# Mutating a helical minibinder against an archaeal CopG family protein

The surface this minibinder covers is mainly one face of a helix and the loop after it. A tyrosine and a leucine form a hydrophobic middle, with glutamates toward one end and a lysine and a proline in the loop at the other. The target is a CopG family ribbon-helix-helix protein from Candidatus Bathyarchaeota archaeon.

Target sequence: MKFQDPYTKGKTVTRTIRIDEGYDDILKYEAERKGVSVNTILDQQLRKYVQSYRYFENLSAITLSATSLHALLNVIEEEEILAIGTELGKERPYELILKRGIKPSYESAKWYILDVLGDQSGWLSAAINVRGGNEYIHLSHPFGYKWSLFLQGYFGIFFREIVGVTPEIDVLSSSITFTFKIKDIEKVTGKKTDNTEI

Starting binder, 81 residues: SDDDDDDDDLSEDEREERRKDNIEKLRFAMKIGKRMMPKKSADQQKKIRAAIQAAKDLLDRGDPTNKELNAARKKLTALIV

Backbone model:
Amino acid sequence: MKFQDPYTKGKTVTRTIRIDEGYDDILKYEAERKGVSVNTILDQQLRKYVQSYRYFENLSAITLSATSLHALLNVIEEEEILAIGTELGKERPYELILKRGIKPSYESAKWYILDVLGDQSGWLSAAINVRGGNEYIHLSHPFGYKWSLFLQGYFGIFFREIVGVTPEIDVLSSSITFTFKIKDIEKVTGKKTDNTEI
Amino acid sequence: SDDDDDDDDLSEDEREERRKDNIEKLRFAMKIGKRMMPKKSADQQKKIRAAIQAAKDLLDRGDPTNKELNAARKKLTALIV
């Protein structure tokens, strides 16, 4: 199967599938509620499977409630949380990039954060903004300061290694922000970035 | 997109650009393999070291094909993850 760059559109094909009537009823209800088509919902789920979930069989990923995560965080000291995040961040983000066979880049780092950790895994909600020659990657979450410390450790070396630039970091109780100077990114990639807002 | 079965349909410029990307991917896999190696068993370390050396030899050859680059990367990745 050919892999696509996360930001490259592929051609479409049509497949006919049989769907359980009860599932179809739910899909129609959800599509109407969200103001989208059933096809949009299915495409979103297929994208999650193709880009992320199909790799998790061998990575032993699980779904965990926010309550369970909070309880685990509460028994671990802040210094230990940062150290745990740092150790995991040396390996876990790269495993998916390697398994996907995609080029390590600022774009793949943003894809990993936005799509895999955010949209698909619920670790965070990401907002990316360009202002004044800087790009801000703002990661928000409801899990408290210890989770922000975990994310600090998790992304600490990751951005430097994938992007070649060390961001400025601002850690808060329900968020963490990584700030990149756009000129620094252009310098290490050799590419001009678009200075316009997304 | 970068599978071997499409390589024959590419222009020389397109093939060379894909080659540069595949070299970058292979070098990245070698870097991560070296990092993860200490956490592997002695037998796994031996296999990873051999795969890294084979990849290095391939890159030093001066004109590796996209097929060879992809095969080396996939072999090394399977040993790492």

The binder lays helix 2 across the target's Tyr94 and Leu98, while helix 4 and the C-terminus meet Glu95, Leu98 and Lys99. All structures and effects on binding here are computed predictions, not measurements. Each mutant is built on and compared with the template, meaning the best design so far.

## A72I

Computed binding is essentially unchanged with A72I. Neither alanine nor isoleucine at this helix 4 position keeps a contact with the target, so the extra hydrophobic bulk apparently has nothing to engage. The mutation is not kept.

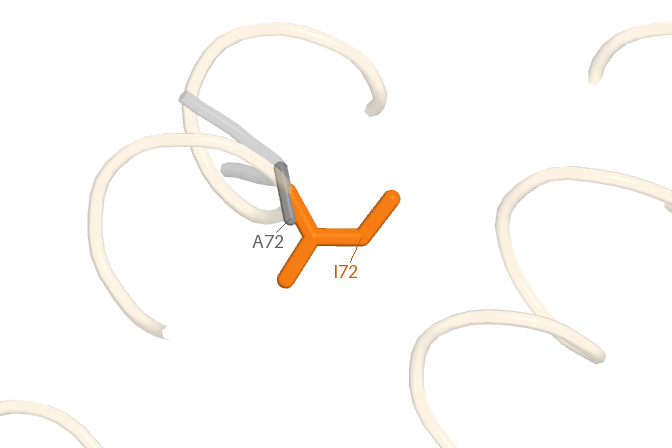
A72I, with the old side chain gray and the new one orange; target residues, blue in other close-ups, are too distant to appear. These views use one predicted model apiece and draw its polar contacts as dashes; the text follows the consensus of the predictions, so the two can differ.

## A29W

A29W is expected to hurt badly. The binder's Ala29, on helix 2, only grazes the target's Leu98, and with tryptophan there the complex cannot be modelled reliably. The likely reason is crowding: a light contact does not mean there is room for an indole ring.

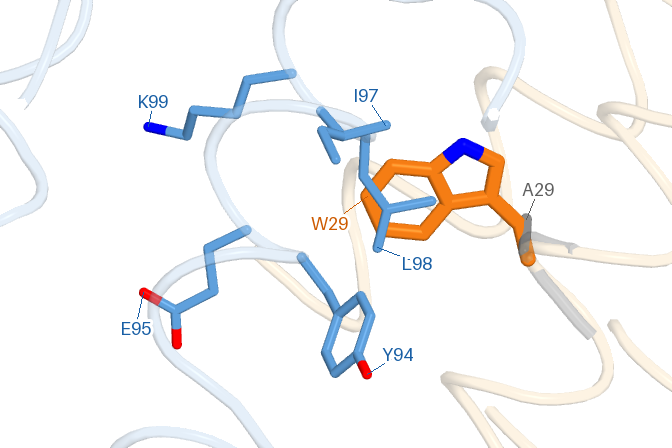
A29W overlaid on the template's pose, with the target's Tyr94, Ile97 and Leu98.

## S1F+E24V+A29M+K39T

Computed binding goes down sharply with S1F+E24V+A29M+K39T. In the template, the binder's Ser1 has no lasting contact, Glu24 rests against the target's Lys103, and Lys39 forms salt bridges with the target's Glu87 and Glu91. The mutant has no convincing placement. Threonine cannot make those bridges, and methionine may crowd position 29, but the effects cannot be separated.

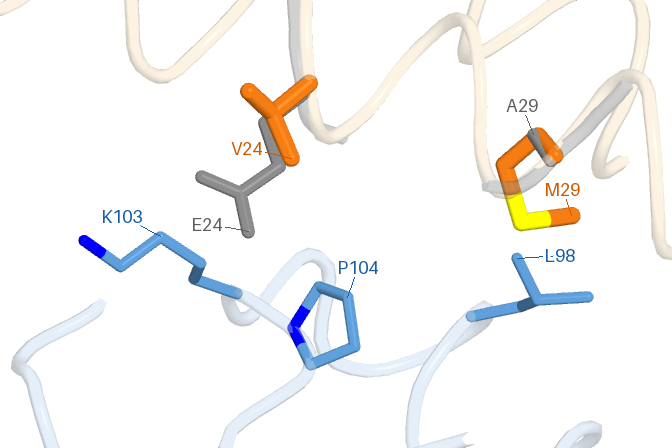
E24V and A29M superimposed on the template's pose, beside the target's Leu98, Lys103 and Pro104.

## D5A

D5A is computed to be neutral. The binder's Asp5, in helix 1, brushes the target's Lys2, and alanine gives up that touch, while the binder's Phe28 picks up the target's Ile97. Such a marginal charge contact probably contributes little. The starting design remains the template.

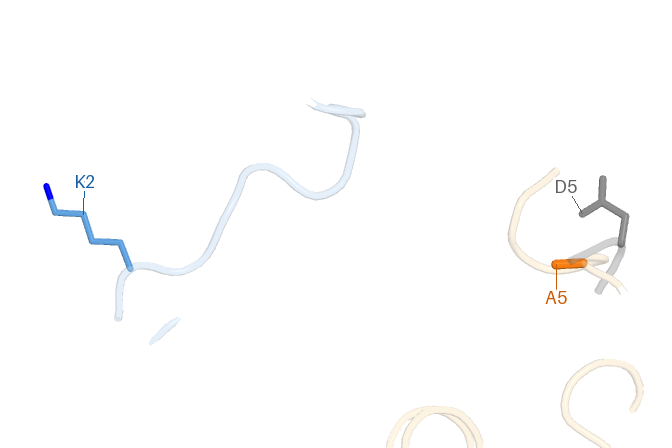
D5A near the target's Lys2.

## R35N

R35N is computed to be strongly unfavorable. From helix 2, the binder's Arg35 lies against the target's Lys90, hydrogen bonds to its backbone and forms a salt bridge with the target's Glu161. Asparagine yields no dependable complex, presumably because a short, neutral amide supplies neither the reach nor the charge.

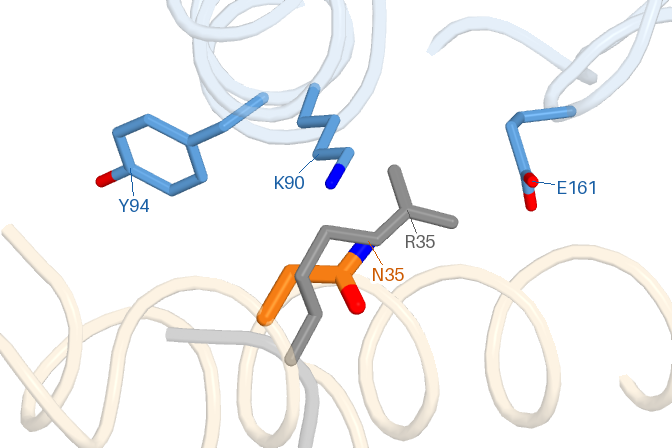
R35N with the target's Lys90, Tyr94 and Glu161.

## E24I

Computed binding goes up substantially with E24I. Glutamate at this helix 2 position contacts only the target's Lys103, whereas isoleucine sits against both Lys103 and Pro104. A glutamate beside a lysine looks attractive, but the salt bridge here comes from the binder's Asp21. The lysine's hydrocarbon stem and the proline ring likely offer a nonpolar ledge that suits isoleucine. This mutant becomes the template.

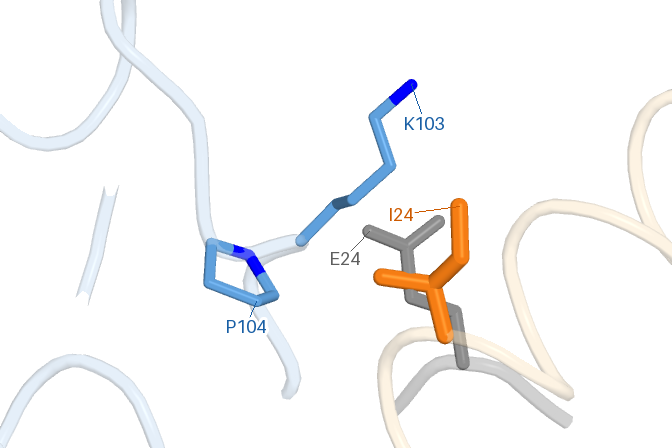
E24I beside the target's Lys103 and Pro104.

## K67R

K67R is about level with the template by the score. The swap preserves the positive charge at a helix 4 position where neither side chain consistently reaches the target. The template keeps Lys67.

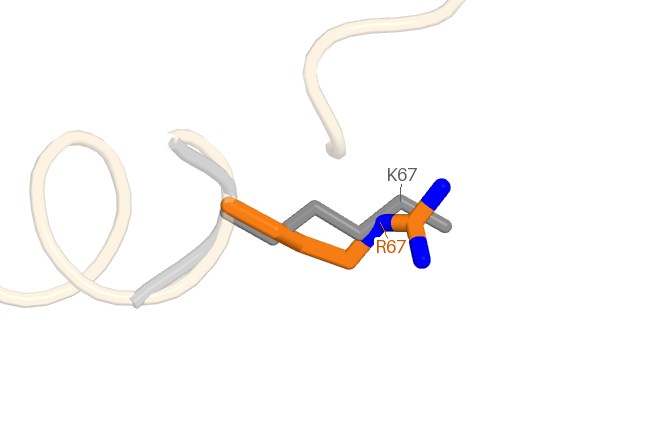
K67R, with no target residue near enough to show.

## D2Y+I32W+R73N+V81Y

D2Y+I32W+R73N+V81Y is far inferior by the score. In the template, Asp2 meets the target's Tyr7, Ile32 covers its Tyr94 and Leu98, Arg73 skims its Leu98 and Gly101, and Val81 leans on its Glu95 and Lys99. No trustworthy arrangement emerges for the mutant. Tryptophan may overfill the center of the interface, although any of the other mutations could contribute.

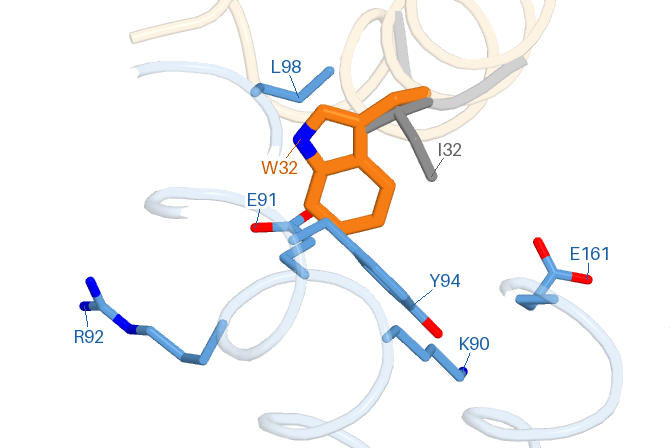
I32W placed on the template's pose, among the target's Glu91, Tyr94 and Leu98.

## D2V+I32F+M36F+V81I

D2V+I32F+M36F+V81I is expected to hurt considerably. The binder's Phe32 still covers the target's Tyr94 and Leu98, and Phe36 meets the target's Glu91 as methionine does. Binder residue 2 moves from the target's Tyr7 to Gly101 and Ile102, and residue 81 retains the target's Glu95 but loses Lys99.

Elsewhere, the binder's Lys39 stops packing against Glu91, while its Phe28 gains the target's Ile97 and its Lys31 hydrogen bonds to Tyr94. These mixed changes do not explain so large a drop.

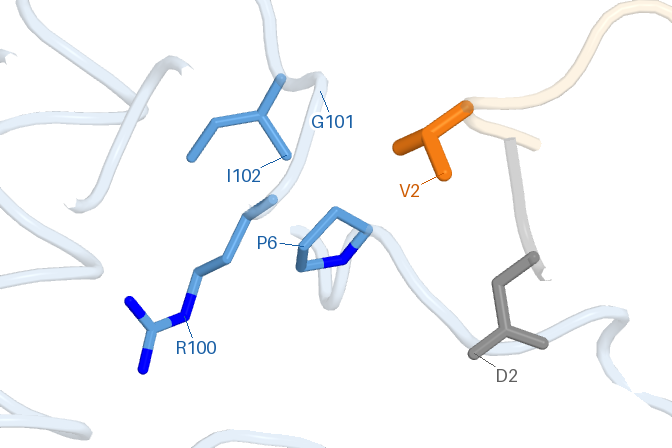
D2V, with the template overlaid on the mutant's pose, near the target's Pro6, Gly101 and Ile102.

## I24V+F28W+I32K+K39P

Computed binding falls steeply with I24V+F28W+I32K+K39P, and the binder's position becomes uncertain. All four sites are on helix 2, where Phe28 normally nestles among the target's Tyr94, Leu98, Pro104 and Ile162. Each mutation is a suspect. Valine shortens the side chain facing Pro104, tryptophan enlarges the central ring, lysine brings charge onto the hydrophobic patch, and proline removes salt bridges and may distort the helix.

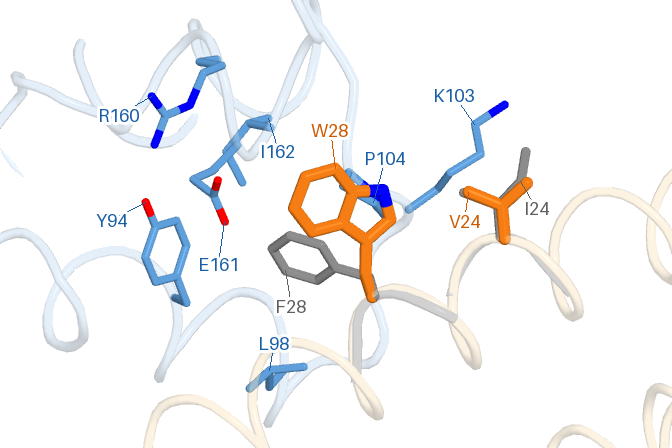
F28W and I24V on the template's pose, with the target's Tyr94, Leu98, Lys103 and Pro104.

## D9G+D13E+M36W+D63N

D9G+D13E+M36W+D63N is computed to be very unfavorable. Binder positions 9, 13 and 63 have no stable target contact before or after. Trp36 loses methionine's contact with the target's Glu91 and only grazes Tyr94. The binder also shifts: its Arg35 loses the hydrogen bond to the target's Lys90 and its packing against Glu161, and its Lys39 loses the bridge to the target's Glu87. The bulky tryptophan plausibly displaces the helix, but it is not tested alone.

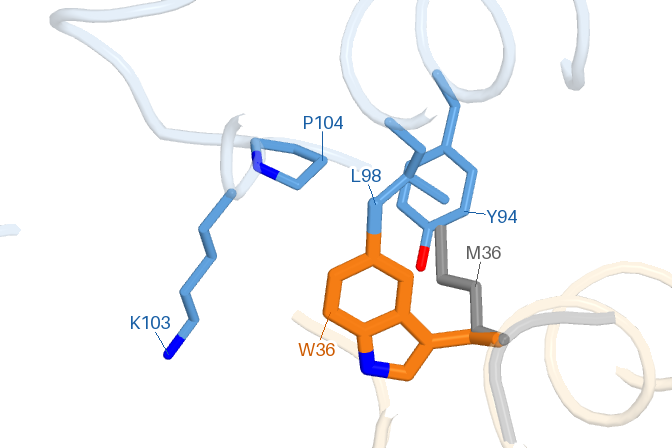
M36W, with the template superimposed on the mutant's pose, and the target's Tyr94, Leu98, Lys103 and Pro104.

## M36Q

M36Q sends computed binding down a long way. The binder's Met36 lies against the target's Glu91, and glutamine leaves no well-defined complex. Since the two side chains are similar in length, the position seems to need methionine's combination of flexibility and nonpolar character, even beside an acidic residue.

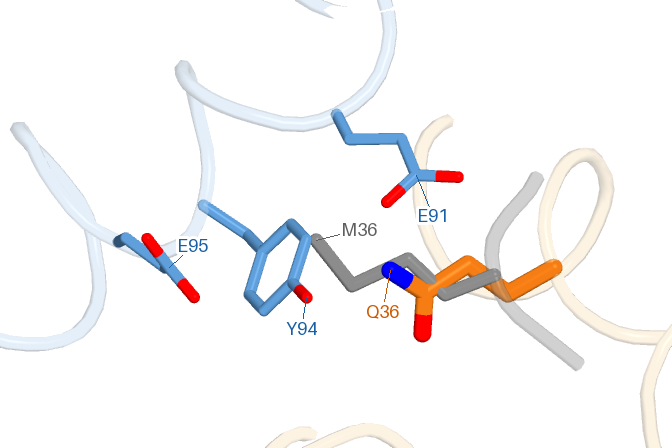
M36Q with the target's Glu91, Tyr94 and Glu95.

## I24K

By the score, I24K is greatly inferior. It removes the isoleucine covering the target's Lys103 and Pro104, and the mutant cannot be placed with confidence. A positive charge beside Lys103 is probably repelled, which fits a site that prefers isoleucine and tolerates glutamate.

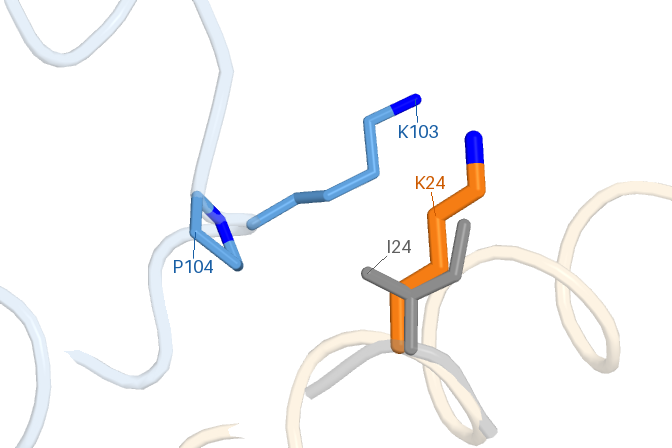
I24K overlaid on the template's pose, next to the target's Lys103 and Pro104.

## K25N+F28V+R35L+V81W

K25N+F28V+R35L+V81W is expected to hurt severely. The binder's Lys25 normally runs along the target's loop from Gly101 to Lys103 and hydrogen bonds to the Gly101 backbone, which asparagine may be too short to do. The mutant also gives up the Phe28 ring and the Arg35 charge, and adds bulk at the C-terminus. With no reliable model of the complex, the blame cannot be divided.

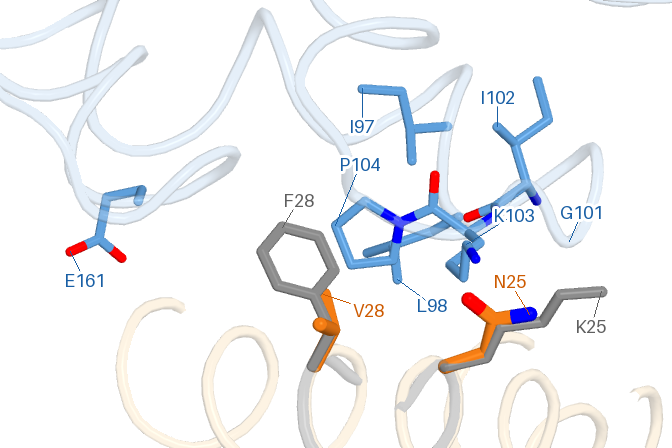
F28V and K25N on the template's pose, with the target's Leu98 and Gly101 through Pro104.

## D3W+D21K+F28V+R35H

Computed binding goes down heavily with D3W+D21K+F28V+R35H, and no clear binding mode remains. The binder's Asp3 has no persistent contact, but D21K turns the salt bridge with the target's Lys103 into a likely repulsion. Valine offers the hydrophobic patch less surface than Phe28, and histidine is shorter than Arg35 and mostly uncharged. Several of these losses may add together.

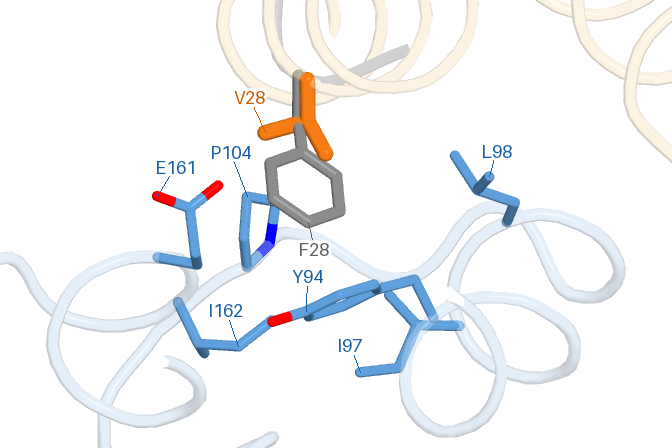
F28V set onto the template's pose, among the target's Tyr94, Leu98, Pro104 and Ile162.

## D3G+K46V+A71V+T77V

D3G+K46V+A71V+T77V is expected to help. On helix 4, Val77 contacts the target's Leu98 just as threonine does, but with a methyl replacing the hydroxyl, which plausibly suits leucine better. The binder's Gly3 now brushes the target's Lys2, while positions 46 (helix 3) and 71 (helix 4) remain without steady contacts. No single mutation can be credited, and all four enter the template alongside E24I.

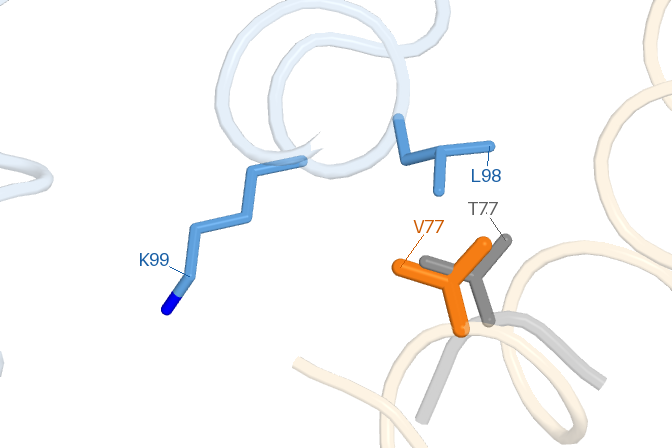
T77V beside the target's Leu98 and Lys99.

## K39E

K39E is computed to be highly unfavorable. The binder's Lys39 pairs with the target's Glu87 and Glu91, and reversing its charge leaves no credible complex. Lost salt bridges and repulsion among the carboxylates are the likely causes, so Lys39 stays.

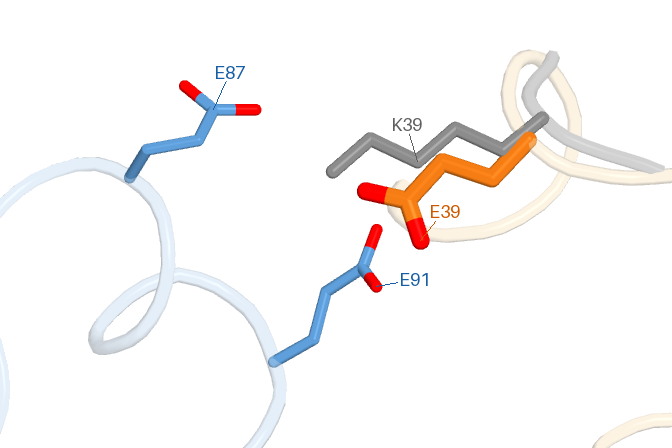
K39E overlaid on the template's pose, with the target's Glu87 and Glu91.

## The final design: D3G+E24I+K46V+A71V+T77V

The best design carries these five mutations. It is far superior to the start by the score, and its interface is predicted with confidence.

Final sequence: SDGDDDDDDLSEDEREERRKDNIIKLRFAMKIGKRMMPKKSADQQVKIRAAIQAAKDLLDRGDPTNKELNVARKKLVALIV

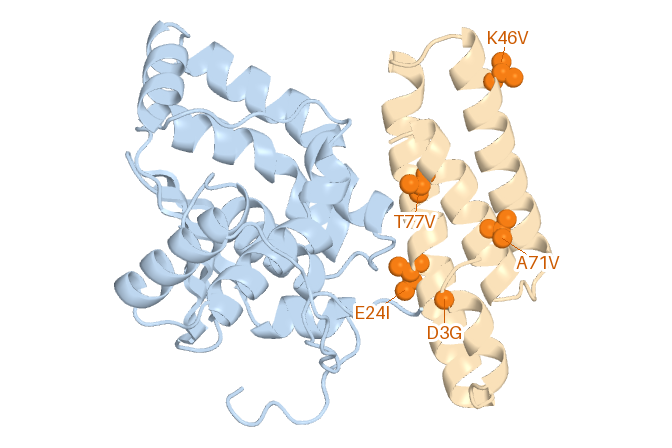
The whole final complex, with the target pale blue, the binder pale orange and side chains that differ from the start as orange spheres.

## What this target wants from a binder

The predictions favor a helix with a nonpolar middle and complementary charges at each end. Single mutations give the clearest guidance. They favor isoleucine at binder position 24 against the target's Lys103 and Pro104, and methionine at 36 against its Glu91. They also favor long, positive side chains at the acidic end: the binder's Arg35 for the target's Lys90 backbone and Glu161, and Lys39 for its Glu87 and Glu91.

Other preferences rest on modelled contacts and combined mutations. The binder's Phe28 and Ile32 cover the target's Tyr94 and Leu98, supported at Leu98 by the binder's Val77 and Val81, while its Asp21 and Lys25 hold the target's loop.

The predictions argue against a positive charge at binder position 24, a negative one at 39, a short neutral residue at 35, a polar one at 36 and bulk at 29. Larger aromatics at 28, 32 or 36 appear only in combinations computed to be unfavorable, so they deserve caution too.